Interviewer: Which surface of the DUF6075 family protein from Halalkalibacter alkalisediminis does this 72-residue minibinder cover?

The target is: MFLSYEHEKAFFSIREEAAGKYKNNKEYMSVAFLMAGNEELKQKMKPYFDMDEGFFKSALMFEKEDFSTSLQVMAKLAVHLFNNNETVDPLDLIGYLDEDNFELALQVIKFRKYGLDQGYTAKDGNMMIR

The starting binder is: MSPEERRDLEIELANLRQVLEKVKAKLAEHRALAGQGSPRRRARYRGEADRDEQKIADNELFIRRAEEKLAQ

Co-folded model of the target and the binder:
């Protein structure tokens, strides 16, 4: 479930920038889902996330960006859900995230499991825009 | 290319190689699972293996491109 109307709007705006083959790819859209829910995270991650070529320059992102502890946990979660090239300890989600980011983390994990088409929006998504 | 551009490309090339090895390991696991269990489980893991194969192809393309740039 999207956290808010603004989260939903931001997600579909980002999705529209993606090449067609990625628009329903739960790995790529999980990164979009996270970025849509946190503007600072989006600003720091988006330059490294190329949805036209399908490339996430995650190693360079961590090299060049200065993440707070909480945002670093969120960025690692994005990479973990994308291609498993980072790991995330659930206790770090609990210990370092405020309520809004913790809820976002829980919802992106659900999104990664079910995708946009399989369970995330099928029952509740009669207003969803593709 | 500038020394910084070369360094950045080397960082990403190392990362791409690391990801490739992880996906190849996952492909092997998913192929094994696709050969056993119920028809529904076999179909699920055949689908996961197909996704792994696509990730490998994409990753190999990016690796080749990075290697070509570094060779110039």

Designer: Two binder helices cover the target's hydrophobic F55, A59 and L60, bordered by its charged E27, E53, K57, E63 and K64 and an asparagine loop, N83 to N85. All structures and binding effects here are computed, not measured.

Interviewer: What does D8S+K22E+R65I do to the binder?

Designer: Binder D8 touches target L60 and pairs with K64, K22 hydrogen-bonds to target N84 and N85, and R65 pairs with target E53. The variant is expected to be a much weaker binder, with no reliable placement. Losing two salt bridges may contribute.

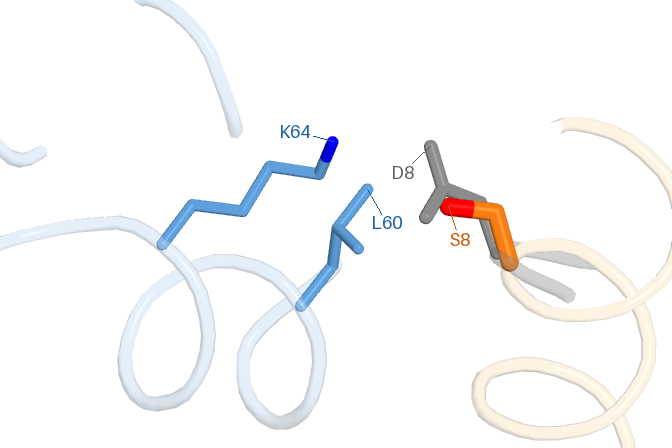
D8S is overlaid on the parent pose near target L60 and K64, with the old side chain gray, the new orange and the target blue. Dashes in these pictures mark polar contacts in a single prediction; only those that persist from model to model count as bonds in the text.

Interviewer: And K55L?

Designer: Binder K55 forms a salt bridge with target E27. A weaker binder is expected. Leucine rests against target F82 and N83, which apparently cannot replace the charge pair.

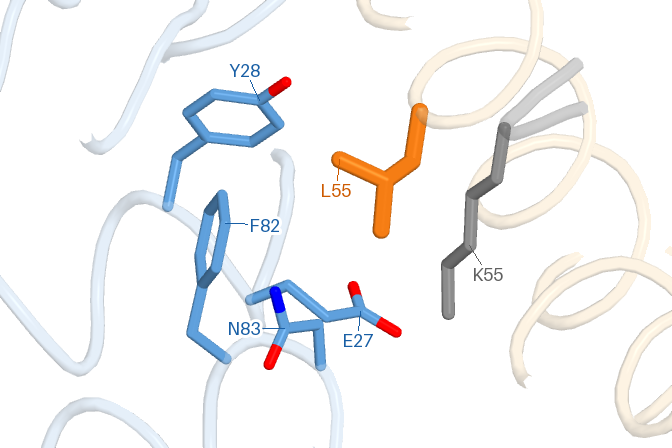
K55L is shown with target E27, F82 and N83.

Interviewer: What about E4R+D8M+D58A?

Designer: Binder E4 and D8 pair with target K64, D8 also touches L60, and D58 has no steady partner. This is expected to be a much weaker binder, and its placement is uncertain. Removing both acids near the lysine is a plausible cause.

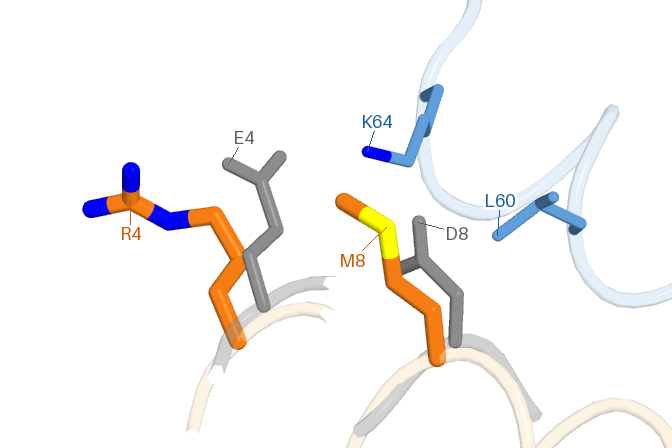
D8M and E4R are overlaid on the parent pose beside target L60 and K64.

Interviewer: What happens with D58H?

Designer: Binder D58, on helix 2, makes no lasting contact. The variant is expected to be a stronger binder and becomes the parent sequence. Histidine lies against target G54 and hydrogen-bonds to its backbone, probably using the access that glycine leaves open.

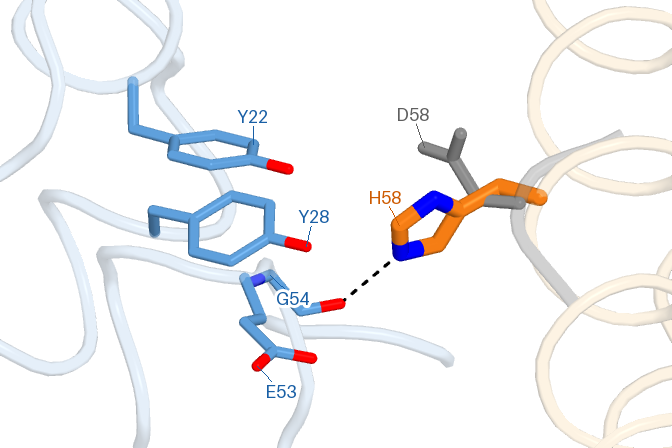
D58H appears with target Y22, Y28, E53 and G54.

Interviewer: And E12A?

Designer: In this parent sequence, binder E12 on helix 1 leans on target K57. Expect a much weaker binder. No dependable arrangement emerges, suggesting that alanine lacks the reach or charge needed beside that lysine.

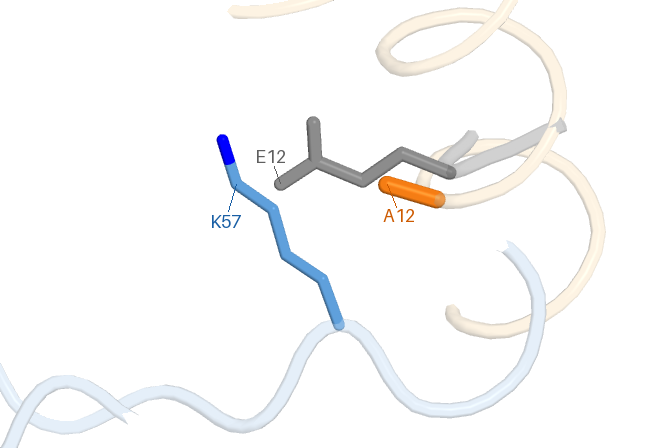
E12A is overlaid on the parent pose near target K57.

Interviewer: How about H58D+A66V?

Designer: Binder H58 holds target G54, while A66 has no regular partner. The pair is expected to give a weaker binder. Neither new residue makes steady contact, so the lost backbone hydrogen bond is the likely cost.

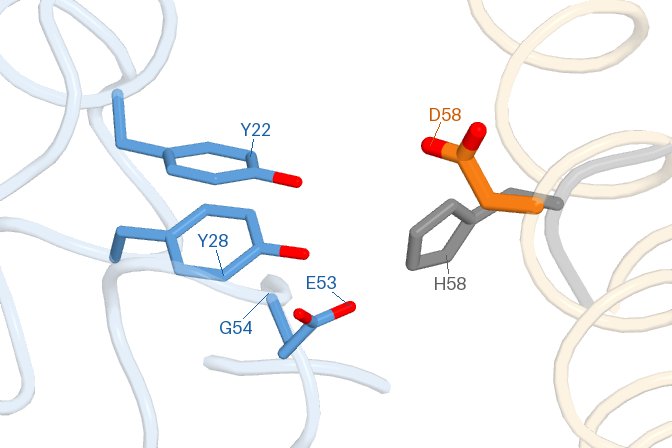
H58D is drawn with target E53 and G54.

Interviewer: What of R7H+D8M+R51K?

Designer: Binder R7 pairs with target E63, D8 meets target L60 and K64, and R51 is currently unengaged. The expectation is a much weaker binder. It finds no convincing position, perhaps because helix 1 loses two salt bridges.

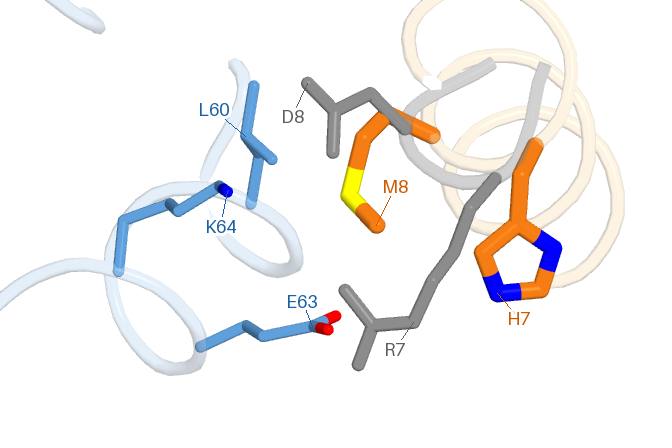
D8M and R7H appear with target L60, E63 and K64.

Interviewer: And R7I+Q18Y?

Designer: Binder R7 pairs with target E63, and Q18 hydrogen-bonds to target N85. This is expected to be a much weaker binder. Isoleucine finds no steady partner, and tyrosine touches N85 without the hydrogen bond. Either polar loss could matter.

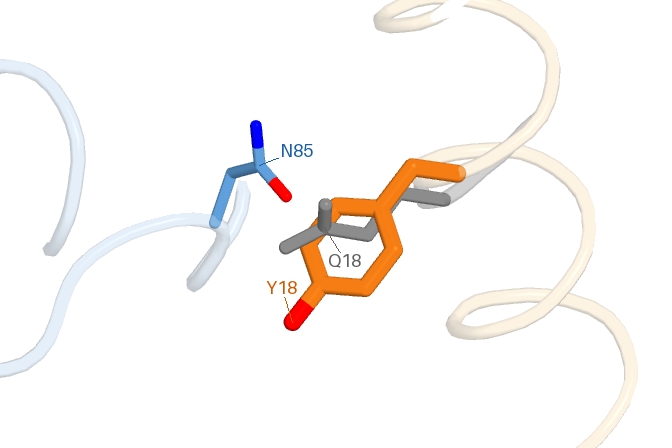
Q18Y is shown beside target N85.

Interviewer: What does Q18I+F62K do?

Designer: Binder Q18 bonds to target N85, and F62 sits against target E53 and F55. A much weaker binder is expected, with no trustworthy placement. Isoleucine cannot make that hydrogen bond, and lysine probably suits the F55 ring poorly.

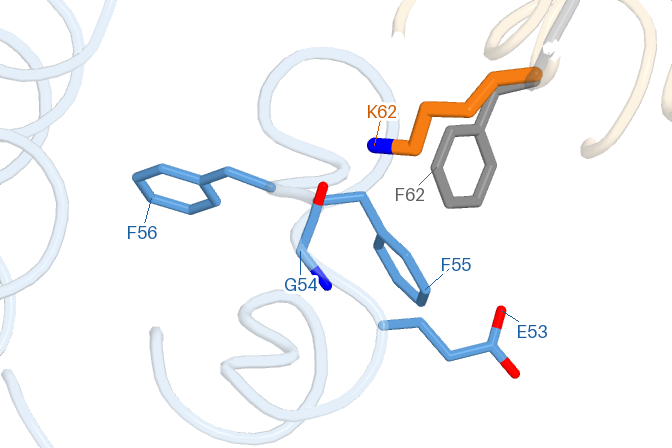
F62K is overlaid on the parent pose by target E53, G54 and F55.

Interviewer: How about E12D+N15Y+A66Y?

Designer: Binder E12 touches target K57, N15 touches target A59 and bonds to S58 and N85, and A66 is unengaged. The result is expected to be a stronger binder and becomes the parent sequence. D12 contacts target F55, K57 and L60. Y15 covers target F55, A59 and N85 and hydrogen-bonds to S58 and N83. Binder Y66 and L16 also reach F55, so enclosing that ring may explain the gain, though no single change can take the credit.

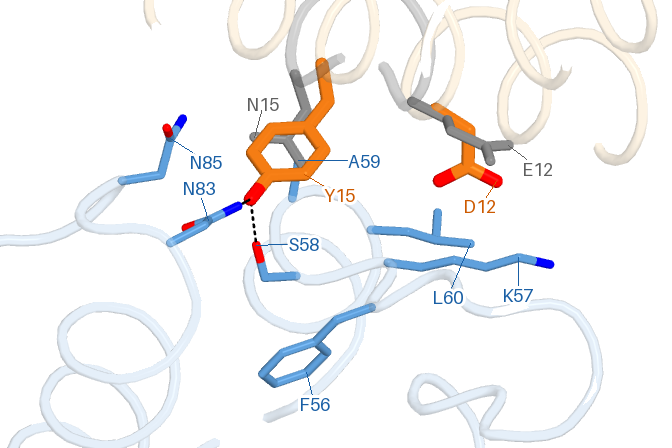
N15Y and E12D appear with target K57, S58, A59, L60, N83 and N85.

Interviewer: And D12H+R51K+Y66F?

Designer: Binder D12 meets target F55, K57 and L60, Y66 touches F55, and R51 has no steady partner. Expect a much weaker binder. H12 keeps only K57, K51 grazes target M127, and F66 disengages. Binder Y15 and L16 also leave F55, suggesting that the cluster around it opens.

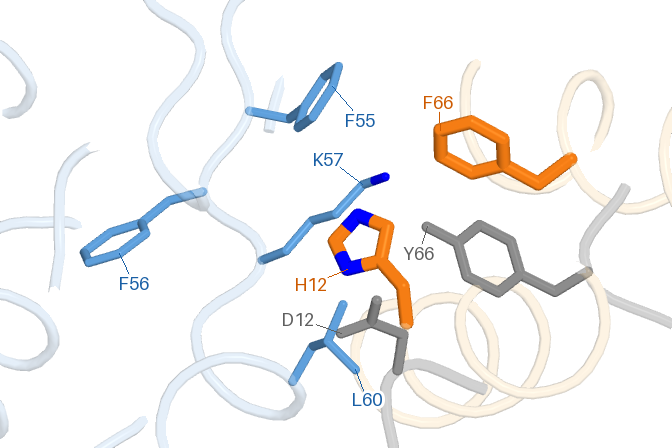
D12H and Y66F are drawn with target F55, K57 and L60.

Interviewer: What happens with F62L+E68A?

Designer: Binder F62 lies along target E53, G54 and F55, while E68 makes no lasting contact. This variant is expected to be a stronger binder, so both changes enter the parent sequence. L62 keeps E53 and F55, and A68 stays unengaged. Binder H58 gains a hydrogen bond to the E53 backbone, and Y66 bonds to target E53 and K57. The smaller leucine may let its neighbours settle closer, although its effect is not isolated.

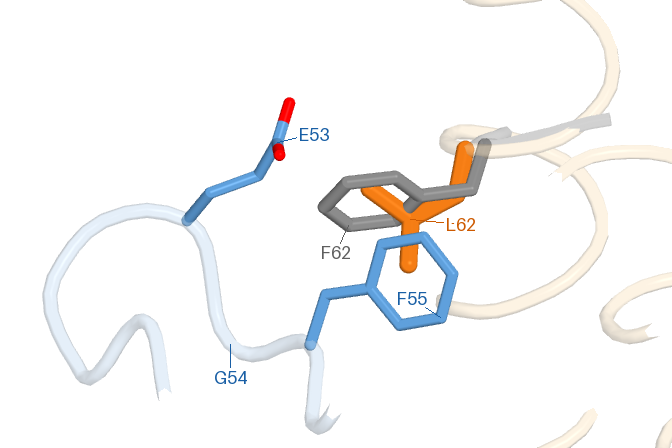
F62L is shown with target E53, G54 and F55.

Interviewer: And Y66V?

Designer: Binder Y66 has those two hydrogen bonds and touches target F55. The variant is expected to be about as strong a binder, and the parent sequence stays. Valine makes no steady contact, but binder D12 gains a salt bridge with target K57, which may compensate.

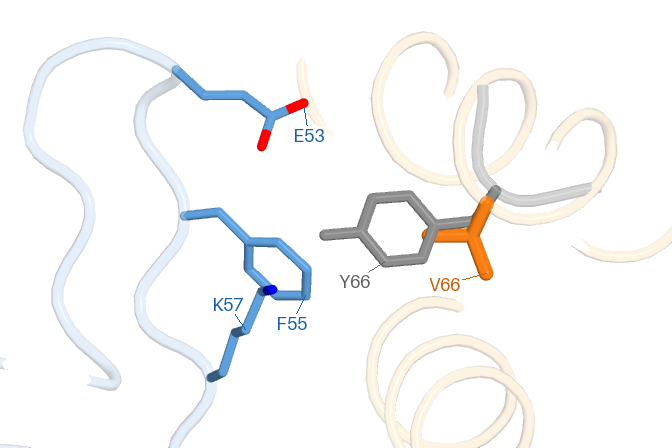
Y66V appears with target E53, F55 and K57.

Interviewer: What about Y15R+K22R+Y66Q?

Designer: Binder Y15 spans target F55, S58, A59, N83 and N85, K22 bonds to N84 and N85, and Y66 meets E53, F55 and K57. A much weaker binder is expected. R22 preserves the loop bonds, but R15 loses F55 and N83, and Q66 only brushes F55. Since valine is tolerated at 66, position 15 is the likelier cause.

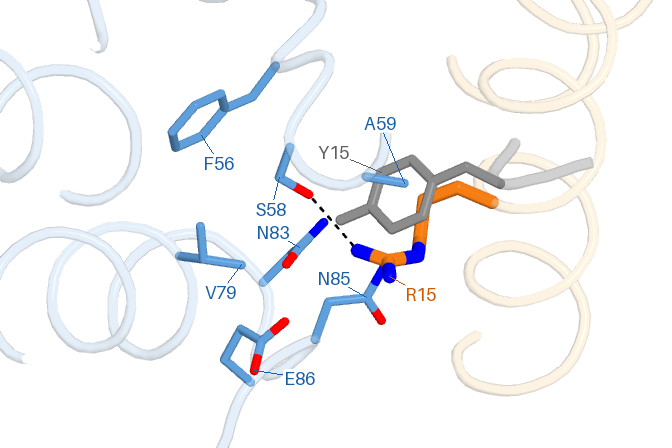
Y15R is drawn with target S58, A59, N83 and N85.

Interviewer: And D8N+Y15A+K22S?

Designer: Binder D8 meets target L60 and K64, Y15 bridges target F55 and the asparagine loop, and K22 bonds to that loop. This is expected to be a weaker binder. N8 keeps L60 and hydrogen-bonds to K64, A15 just grazes A59, and S22 disengages. The reduced coverage probably accounts for it.

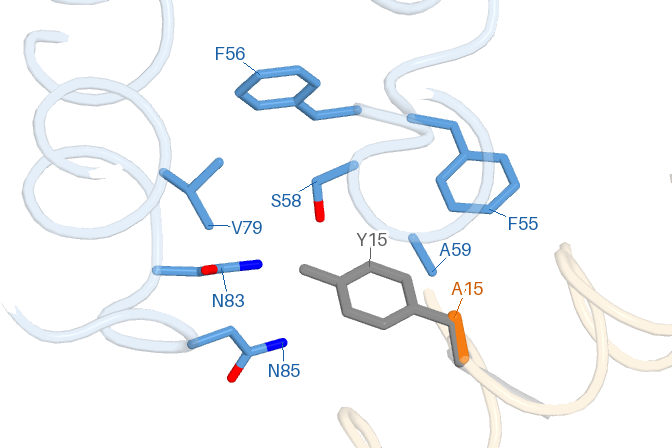
Y15A is shown with target F55, A59, N83 and N85.

Interviewer: How does D12W+K22S fare?

Designer: Binder D12 sits among target F55, K57 and L60, and K22 bonds to target N84 and N85. Expect a much weaker binder. Tryptophan touches target F55, F56 and K57, while serine hardly reaches N85. Binder Y15, L16 and Y66 all lose F55, possibly crowded out by the bulky ring.

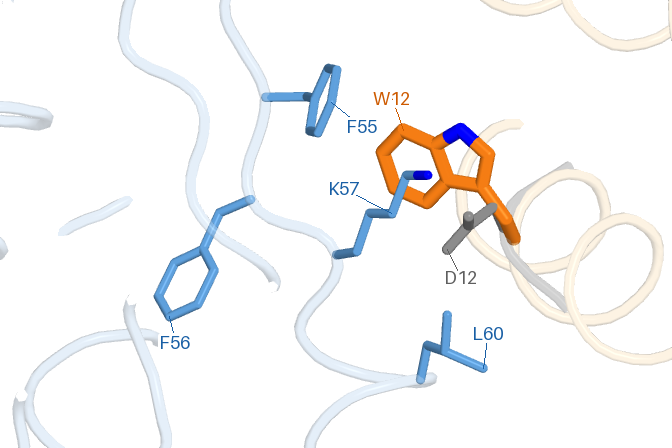
D12W appears with target F55, F56, K57 and L60.

Interviewer: And D12E+Y15D?

Designer: Binder D12 contacts target F55, K57 and L60, and Y15 stretches from F55 to the asparagine loop. The variant is expected to be a weaker binder. E12 keeps the same partners. D15 hydrogen-bonds to target N85 and the S58 and A59 backbone but misses F55, and binder Y66 loses its hydrogen bonds. Polar contacts seemingly cannot replace the aromatic ring.

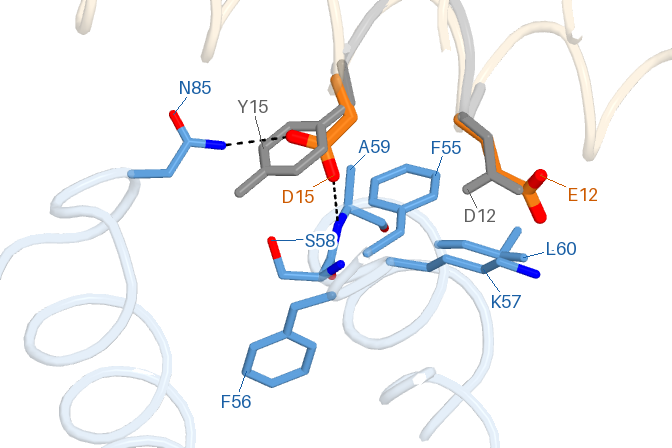
Y15D and D12E are drawn with target F55, K57, S58, A59 and N85.

Interviewer: Which design comes out best overall?

Designer: The one carrying E12D+N15Y+D58H+F62L+A66Y+E68A, which is expected to be a much stronger binder than the start.

Its sequence is: MSPEERRDLEIDLAYLRQVLEKVKAKLAEHRALAGQGSPRRRARYRGEADRDEQKIAHNELLIRRYEAKLAQ

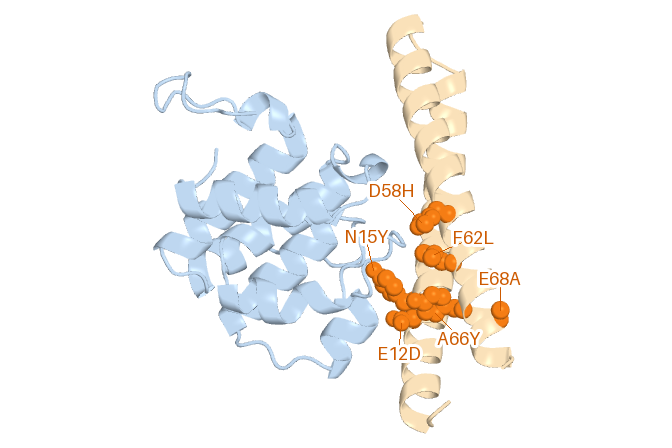
The whole complex shows the target in pale blue and the binder in pale orange, with changed side chains as orange spheres.

Interviewer: What does this target want from a binder?

Designer: The predictions favor surrounding target F55 with a compact acid at binder position 12, tyrosine at 15 and leucines at 16 and 62, with histidine at 58 bonding to the nearby backbone. Position 66 accepts tyrosine or valine. Around the edge, they favor keeping binder E4 and D8 by target K64, R7 by target E63, K55 by target E27, R65 by target E53, and K22 by the asparagine loop, though most of that evidence comes from combined changes. They disfavor alanine or bulky rings at 12, losing the ring at 15, and giving up those salt bridges.